# Side-chain swaps in a minibinder against a halobacterial SWIM zinc finger protein

A tryptophan on a target helix marks this site, among other aromatic side chains, acidic residues and an arginine. The target is a SWIM zinc finger containing protein from Halobacteria, possibly a single domain of it, and the binder has 71 residues.

Target sequence: MSDTEKLLEEMPPELLRGFLARELETDPDLERRLHSFLNTSDLDVYELRAEIESKYGYQTAPNFTQHEKRAESYIEKGRYRDAETIYRAMFEAMRDHLHEFDSHRGGFEHDETFQDAIASYATCIHDANLPHEEKCEYIEYCFDQWVDEHEEGGFPQHFREALWEMCTTEDDYRYWHPC

Starting binder: SIEEYVEKAKNIKDNKEFIRYVSKLAFELSEEDFIEFLQKLSKNLSEKQLDLLEDFGKMMFGQYYVILKSN

Co-folded model of the target and the binder:
Amino acid sequence: MSDTEKLLEEMPPELLRGFLARELETDPDLERRLHSFLNTSDLDVYELRAEIESKYGYQTAPNFTQHEKRAESYIEKGRYRDAETIYRAMFEAMRDHLHEFDSHRGGFEHDETFQDAIASYATCIHDANLPHEEKCEYIEYCFDQWVDEHEEGGFPQHFREALWEMCTTEDDYRYWHPC
Amino acid sequence: SIEEYVEKAKNIKDNKEFIRYVSKLAFELSEEDFIEFLQKLSKNLSEKQLDLLEDFGKMMFGQYYVILKSN
Repeated sequence: MSDTEKLLEEMPPELLRGFLARELETDPDLERRLHSFLNTSDLDVYELRAEIESKYGYQTAPNFTQHEKRAESYIEKGRYRDAETIYRAMFEAMRDHLHEFDSHRGGFEHDETFQDAIASYATCIHDANLPHEEKCEYIEYCFDQWVDEHEEGGFPQHFREALWEMCTTEDDYRYWHPC
Repeated sequence: SIEEYVEKAKNIKDNKEFIRYVSKLAFELSEEDFIEFLQKLSKNLSEKQLDLLEDFGKMMFGQYYVILKSN
């Protein structure tokens, strides 16, 4: 165990948090590096989506328990960008398979997981407490999905609720029409 | 004028552009003028456009949703 690891293990969590808050308030470079670290995702949504797509078999859906546990682990660590990427990969891969399975083959559970993945995605963005400028891509994405679902006769309500949850300021709502 | 806004909205073929324009007016117009706009616009929309506009009203909460449902 390094001297640094020993110090951090012995430090009360509230004292550590207080020290970091003070340093972040007075050191813009540290704040930028922390934000960059938190915003760096180890996950590629397109690779993860392709992995999930590859697990669909003839009349069988993947089990998403491991994806959900992985996303929850990221949330516990405050890595909301990694968690939202997992949920996005899930519902994007699942969209093409909605209503494909009979109820006795897990069809209701599959389609419910789709809804829950969209909701969890929105919750990740909400809980990340992003300023409007950092939320813009998420808002635009959900807006596009919402309209597309209306056009296709799908499930626009899930994306409407996602927009409602992530849009928390007047600027968020005004982004729908760029100034 | 409100009639100009309605005519412009009716001529937007792309649904994403349509809803962006309606959303813009929701923030720019007075509540009274926006209600009149919605009432006049809704009389000339396809079923899919009405569904989208009603869903927009749910998102904005309150009287806009009620207005759309009553037309």

Every structure is modelled, and every statement about binding is a prediction from those models, not a measurement. The binder meets the target with its second and fourth helices. Residues numbered up to 71 are the binder's; higher numbers, including that tryptophan, Trp146, are the target's. Each trial modifies the parent, the best design so far.

## Trial 1: K16H/I19V/R20Y/F27Y

On the second helix, Lys16 pairs with Asp148, Ile19 and Arg20 share Phe143, and Phe27 covers Tyr173, Arg174 and His177. Predicted binding drops. The variant has no reliable placement, so no single swap can be blamed.

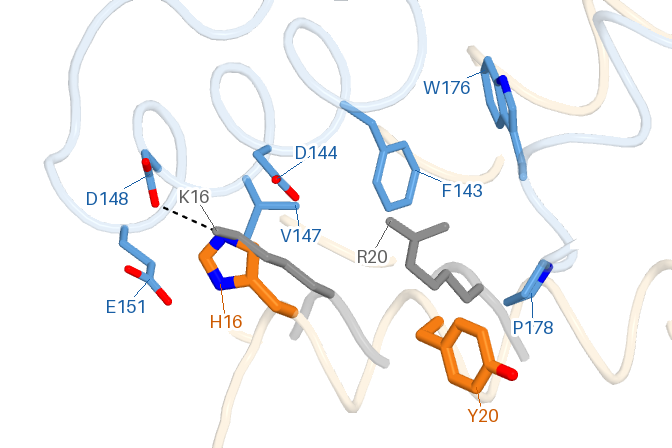
K16H and R20Y near Phe143, Asp148 and Trp176, with old side chains gray, new ones orange and target residues blue. Dashes in these pictures mark polar contacts in a single prediction; the discussion ignores those that don't recur across predictions.

## Trial 2: N15Y/R20K/K48F/F56L

Asn15 and Lys48 hydrogen-bond to Glu151, Arg20 to the Trp176 backbone, and Phe56 lies against Trp146 and Trp176. The predicted affinity loss is large. The complex is too uncertain to interpret, although removing both Glu151 partners may contribute.

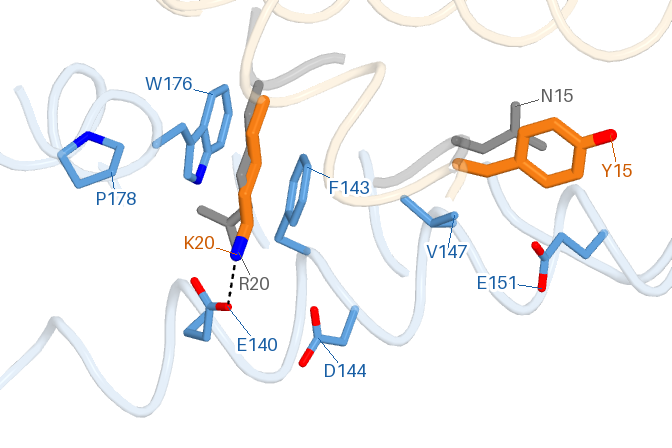
R20K and N15Y beside Phe143, Glu151 and Trp176.

## Trial 3: D51I/E54Q/K58L/Q63A

On the fourth helix, Asp51 grazes His150, Lys58 lies against the similarly charged Arg160, and Glu54 and Gln63 lack stable partners. Modelled affinity improves, and this variant becomes the parent.

Leu58 keeps the Arg160 contact without the repulsion, and Ala63 meets Tyr173; Ile51 and Gln54 add no contacts. Val66 gains Thr169 and Ile67 gains Glu170, while Phe27 leaves His177. Charge relief and closer helix packing are plausible causes, but neither is isolated.

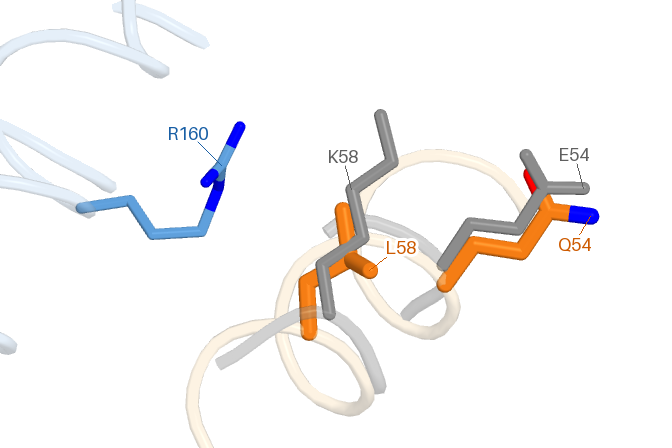
K58L and E54Q with Arg160.

## Trial 4: I19V

Ile19 rests against Phe143 and Trp146. With valine installed, the design is expected to be an inferior binder. Val19 reaches both rings, but with one carbon fewer it probably fills the space less completely.

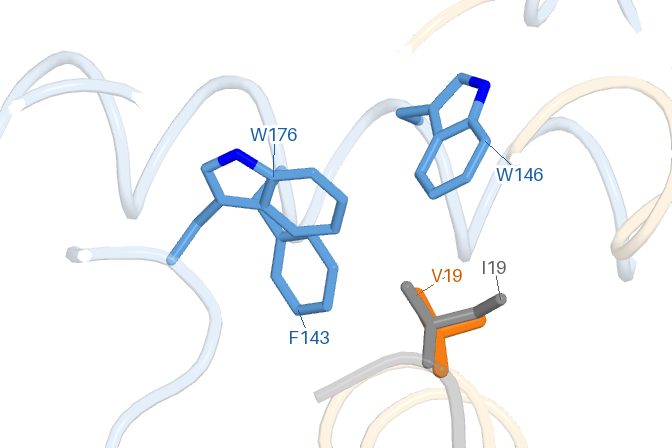
I19V among Phe143, Trp146 and Trp176.

## Trial 5: I51L

Ile51 only brushes His150. Computed binding is weaker with leucine. Leu51 is equally peripheral, while Arg20 loses its salt bridge to Asp144 and Phe27 loses Tyr173. The local contacts do not explain these distant changes.

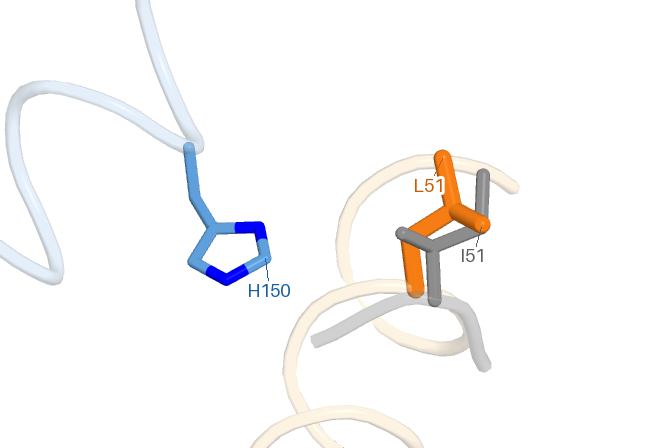
I51L next to His150.

## Trial 6: F27Y/D55E/F61D/V66R

Phe27 contacts Tyr173 and Arg174; Asp55 hydrogen-bonds to Trp146 and His150 and pairs with Arg160. Val66 sits against Thr168, Thr169 and Tyr173, and Phe61 has no lasting partner. The variant is predicted to associate far less readily than the parent.

Glu55 keeps the salt bridge but neither hydrogen bond, Tyr27 retains only Arg174, and Arg66 merely skims Trp164. Ile19, Leu58 and Ile67 also lose contacts, suggesting damage across the interface.

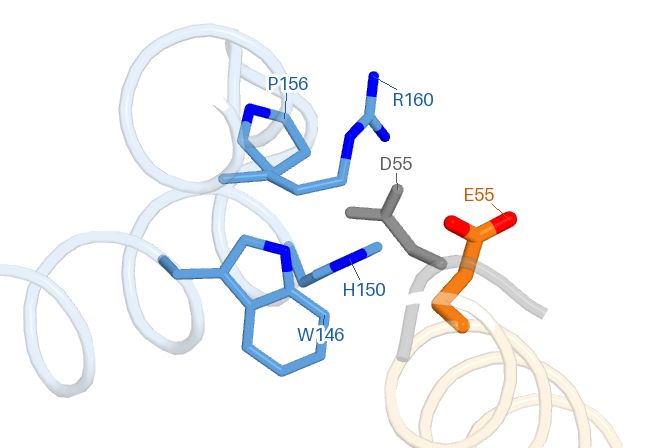
D55E with Trp146, His150 and Arg160.

## Trial 7: L52R

Leu52 lies against Trp146 and His150. Binding falls sharply in the model, which finds no dependable arrangement. A long, charged side chain probably fits poorly where leucine covers these rings.

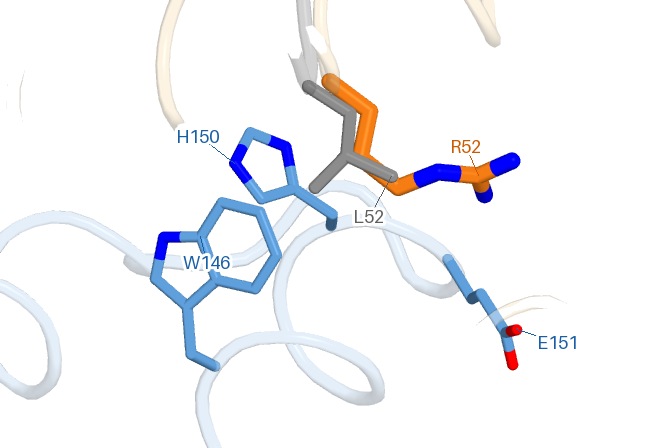
L52R near Trp146, His150 and Glu151.

## Trial 8: N15L/R20Y/D55E/L58M

Asn15 bonds to Glu151, Arg20 pairs with Asp144, Asp55 links Trp146, His150 and Arg160, and Leu58 flanks Arg160. The result is a large loss of predicted affinity. The binder's position is unresolved; several polar contacts are altered together, and their effects cannot be separated.

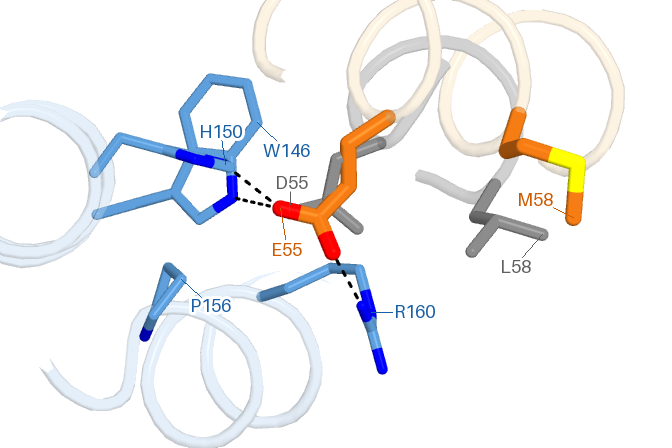
D55E and L58M near Trp146, His150 and Arg160.

## Trial 9: R20Y/F27D/S42V/G62I

Arg20 contacts Phe143, Asp144 and Trp176, and Phe27 contacts Tyr173 and Arg174. Gly62 is marginally near Trp164 and Tyr173, while Ser42, on the third helix, has no consistent partner. Modelled affinity declines steeply.

Tyr20 keeps the aromatic contacts but cannot form the salt bridge. Asp27 turns to His177, and Ile62 meets Trp164. Lys16 exchanges Asp148 for Glu140, and Asn15 releases Glu151. The new contacts apparently fail to replace those lost.

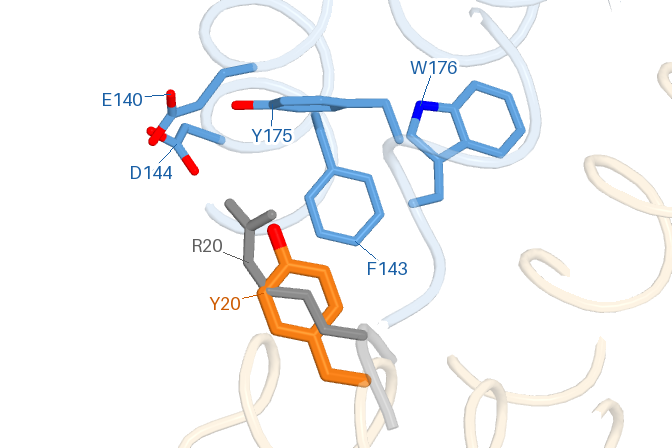
R20Y beside Phe143, Asp144 and Trp176.

## Trial 10: K16E

Lys16 lies across Phe143 and Val147 and forms salt bridges with Asp144 and Asp148. The glutamate variant is predicted to be a poorer binder. Glu16 keeps the nonpolar contacts but brings negative charge close to Glu140 and Asp144, so repulsion likely replaces attraction.

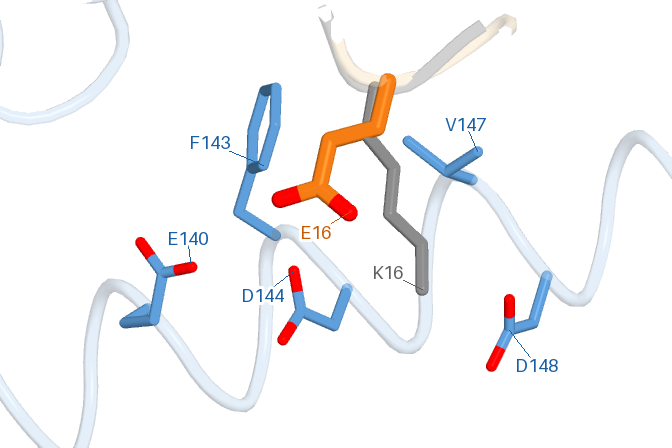
K16E facing Glu140, Asp144 and Asp148.

## Trial 11: L58F

Leu58 leans against Arg160. The calculation gives weaker binding with phenylalanine. Phe58 also reaches Trp164, but Val66 loses Thr169. The bulkier ring may displace the far end of the helix.

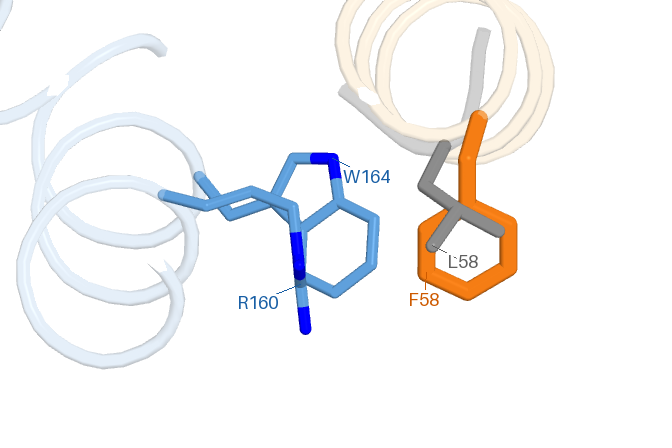
L58F with Arg160 and Trp164.

## Trial 12: I19K/R20H/F56I/V66T

Ile19 contacts Phe143 and Trp146, Arg20 pairs with Asp144, Phe56 lightly touches Trp146, and Val66 meets Thr168, Thr169 and Tyr173. Association is expected to be much less favorable than for the parent. No trustworthy complex emerges. Placing lysine's charge among aromatic rings is one possible cause.

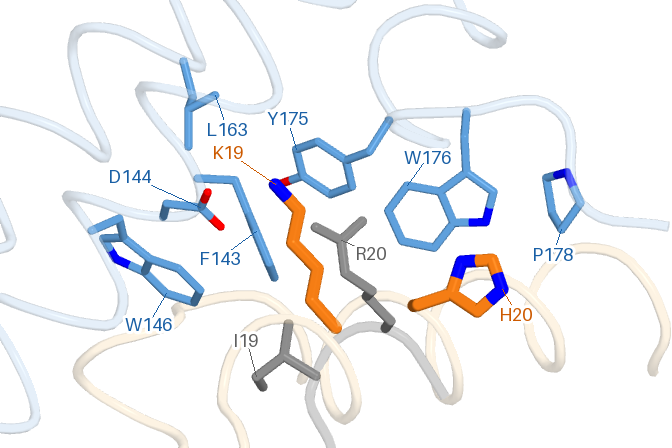
R20H and I19K, overlaid on the parent's pose, near Phe143, Asp144 and Trp146.

## Trial 13: S23N

Ser23, on the second helix, makes only glancing contact with Tyr173. Predicted binding rises, and the swap is carried forward. Asn23 hydrogen-bonds to the Tyr173 backbone and lies against Trp176. Its longer side chain seems to span a gap that serine leaves open.

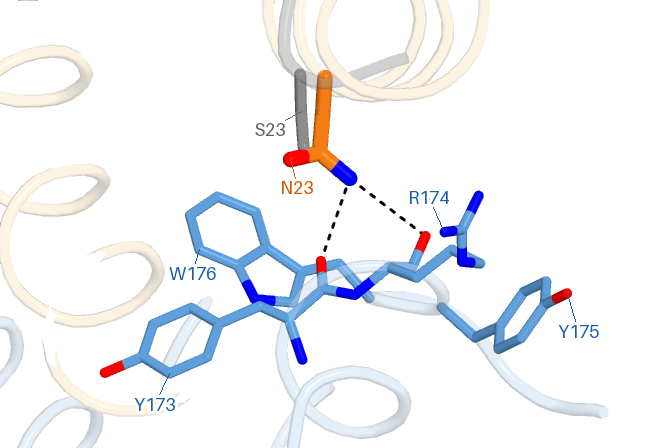
S23N beside Tyr173 and Trp176.

## Trial 14: F27S

Phe27 covers Tyr173 and Arg174. Serine brings a large predicted loss of affinity. Ser27 only grazes Pro178, Asn23 loses its backbone hydrogen bond, and Val66 leaves Thr168 and Thr169. The ring probably both buries surface and steadies neighboring contacts.

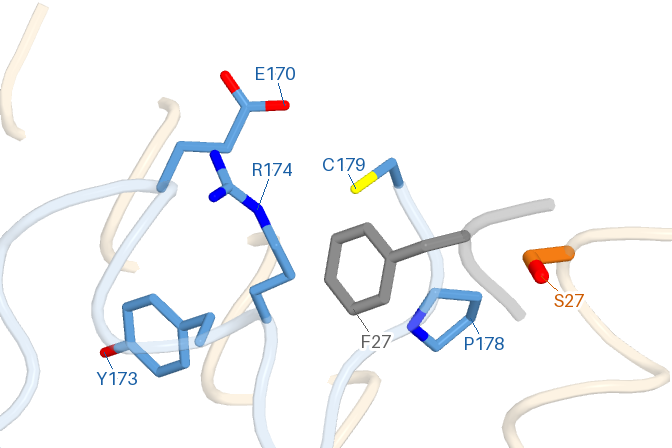
F27S near Tyr173, Arg174 and Pro178.

## Trial 15: D55E

Asp55 hydrogen-bonds to Trp146 and His150 and forms a salt bridge with Arg160. Computed affinity falls far below the parent's, with no credible docking geometry. Charge is unchanged, so the extra methylene likely misplaces the carboxylate, consistent with the hydrogen bonds lost in trial 6.

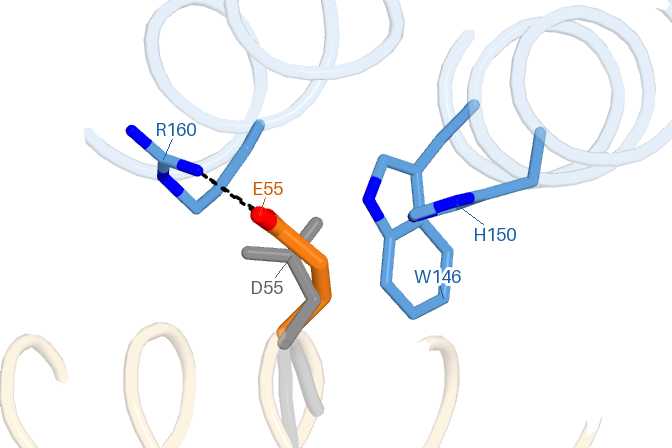
D55E among Trp146, His150 and Arg160.

## Trial 16: M59I

Met59, on the fourth helix, contacts Trp146, Arg160, Leu163 and Trp176, and its backbone hydrogen-bonds to Trp164. With isoleucine, the design is predicted to be a superior binder, and the swap is kept. Ile59 trades Leu163 for Tyr173 and retains the rest. Its branched, less flexible side chain may fit this aromatic pocket better.

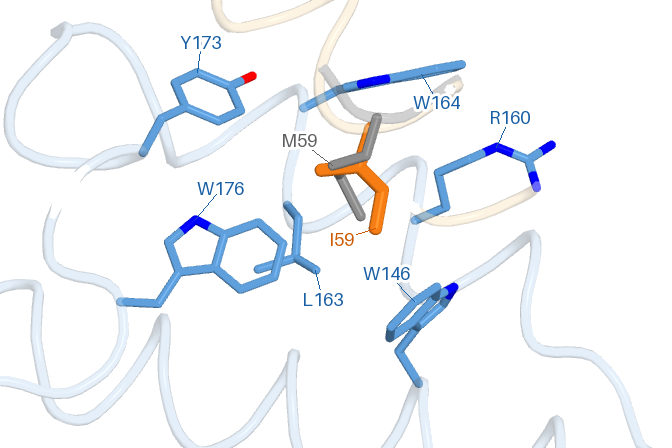
M59I surrounded by Trp146, Arg160, Tyr173 and Trp176.

## Final design

The best design carries S23N/D51I/E54Q/K58L/M59I/Q63A. Its interface is modelled with confidence, and its predicted binding is far better than the starting binder's.

Final binder: SIEEYVEKAKNIKDNKEFIRYVNKLAFELSEEDFIEFLQKLSKNLSEKQLILLQDFGLIMFGAYYVILKSN

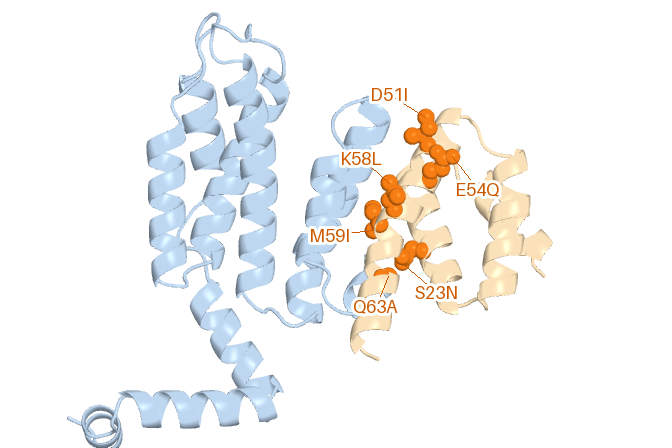
The final complex, with the target pale blue, the binder pale orange and the changed side chains as orange spheres.

## What the target wants from a binder

The predictions favor nonpolar side chains around the target's Trp146: isoleucine at binder positions 19 and 59 and leucine at 52. Phenylalanine suits position 27, against Tyr173 and Arg174. Leucine is preferred over phenylalanine at 58, beside Arg160.

Polar contacts call for the right charge and reach: aspartate at 55 for Trp146, His150 and Arg160, asparagine at 23 for the Tyr173 backbone, and lysine at 16 for the acidic patch around Asp148. Arg20, Phe56, Ala63 and Val66 also contribute contacts, but none is tested alone.

The models disfavor an acid at 16, arginine at 52, shrinking 19 or 27, and lengthening 55. Even the conservative change from isoleucine to leucine at 51 lowers predicted affinity, for reasons that remain unclear.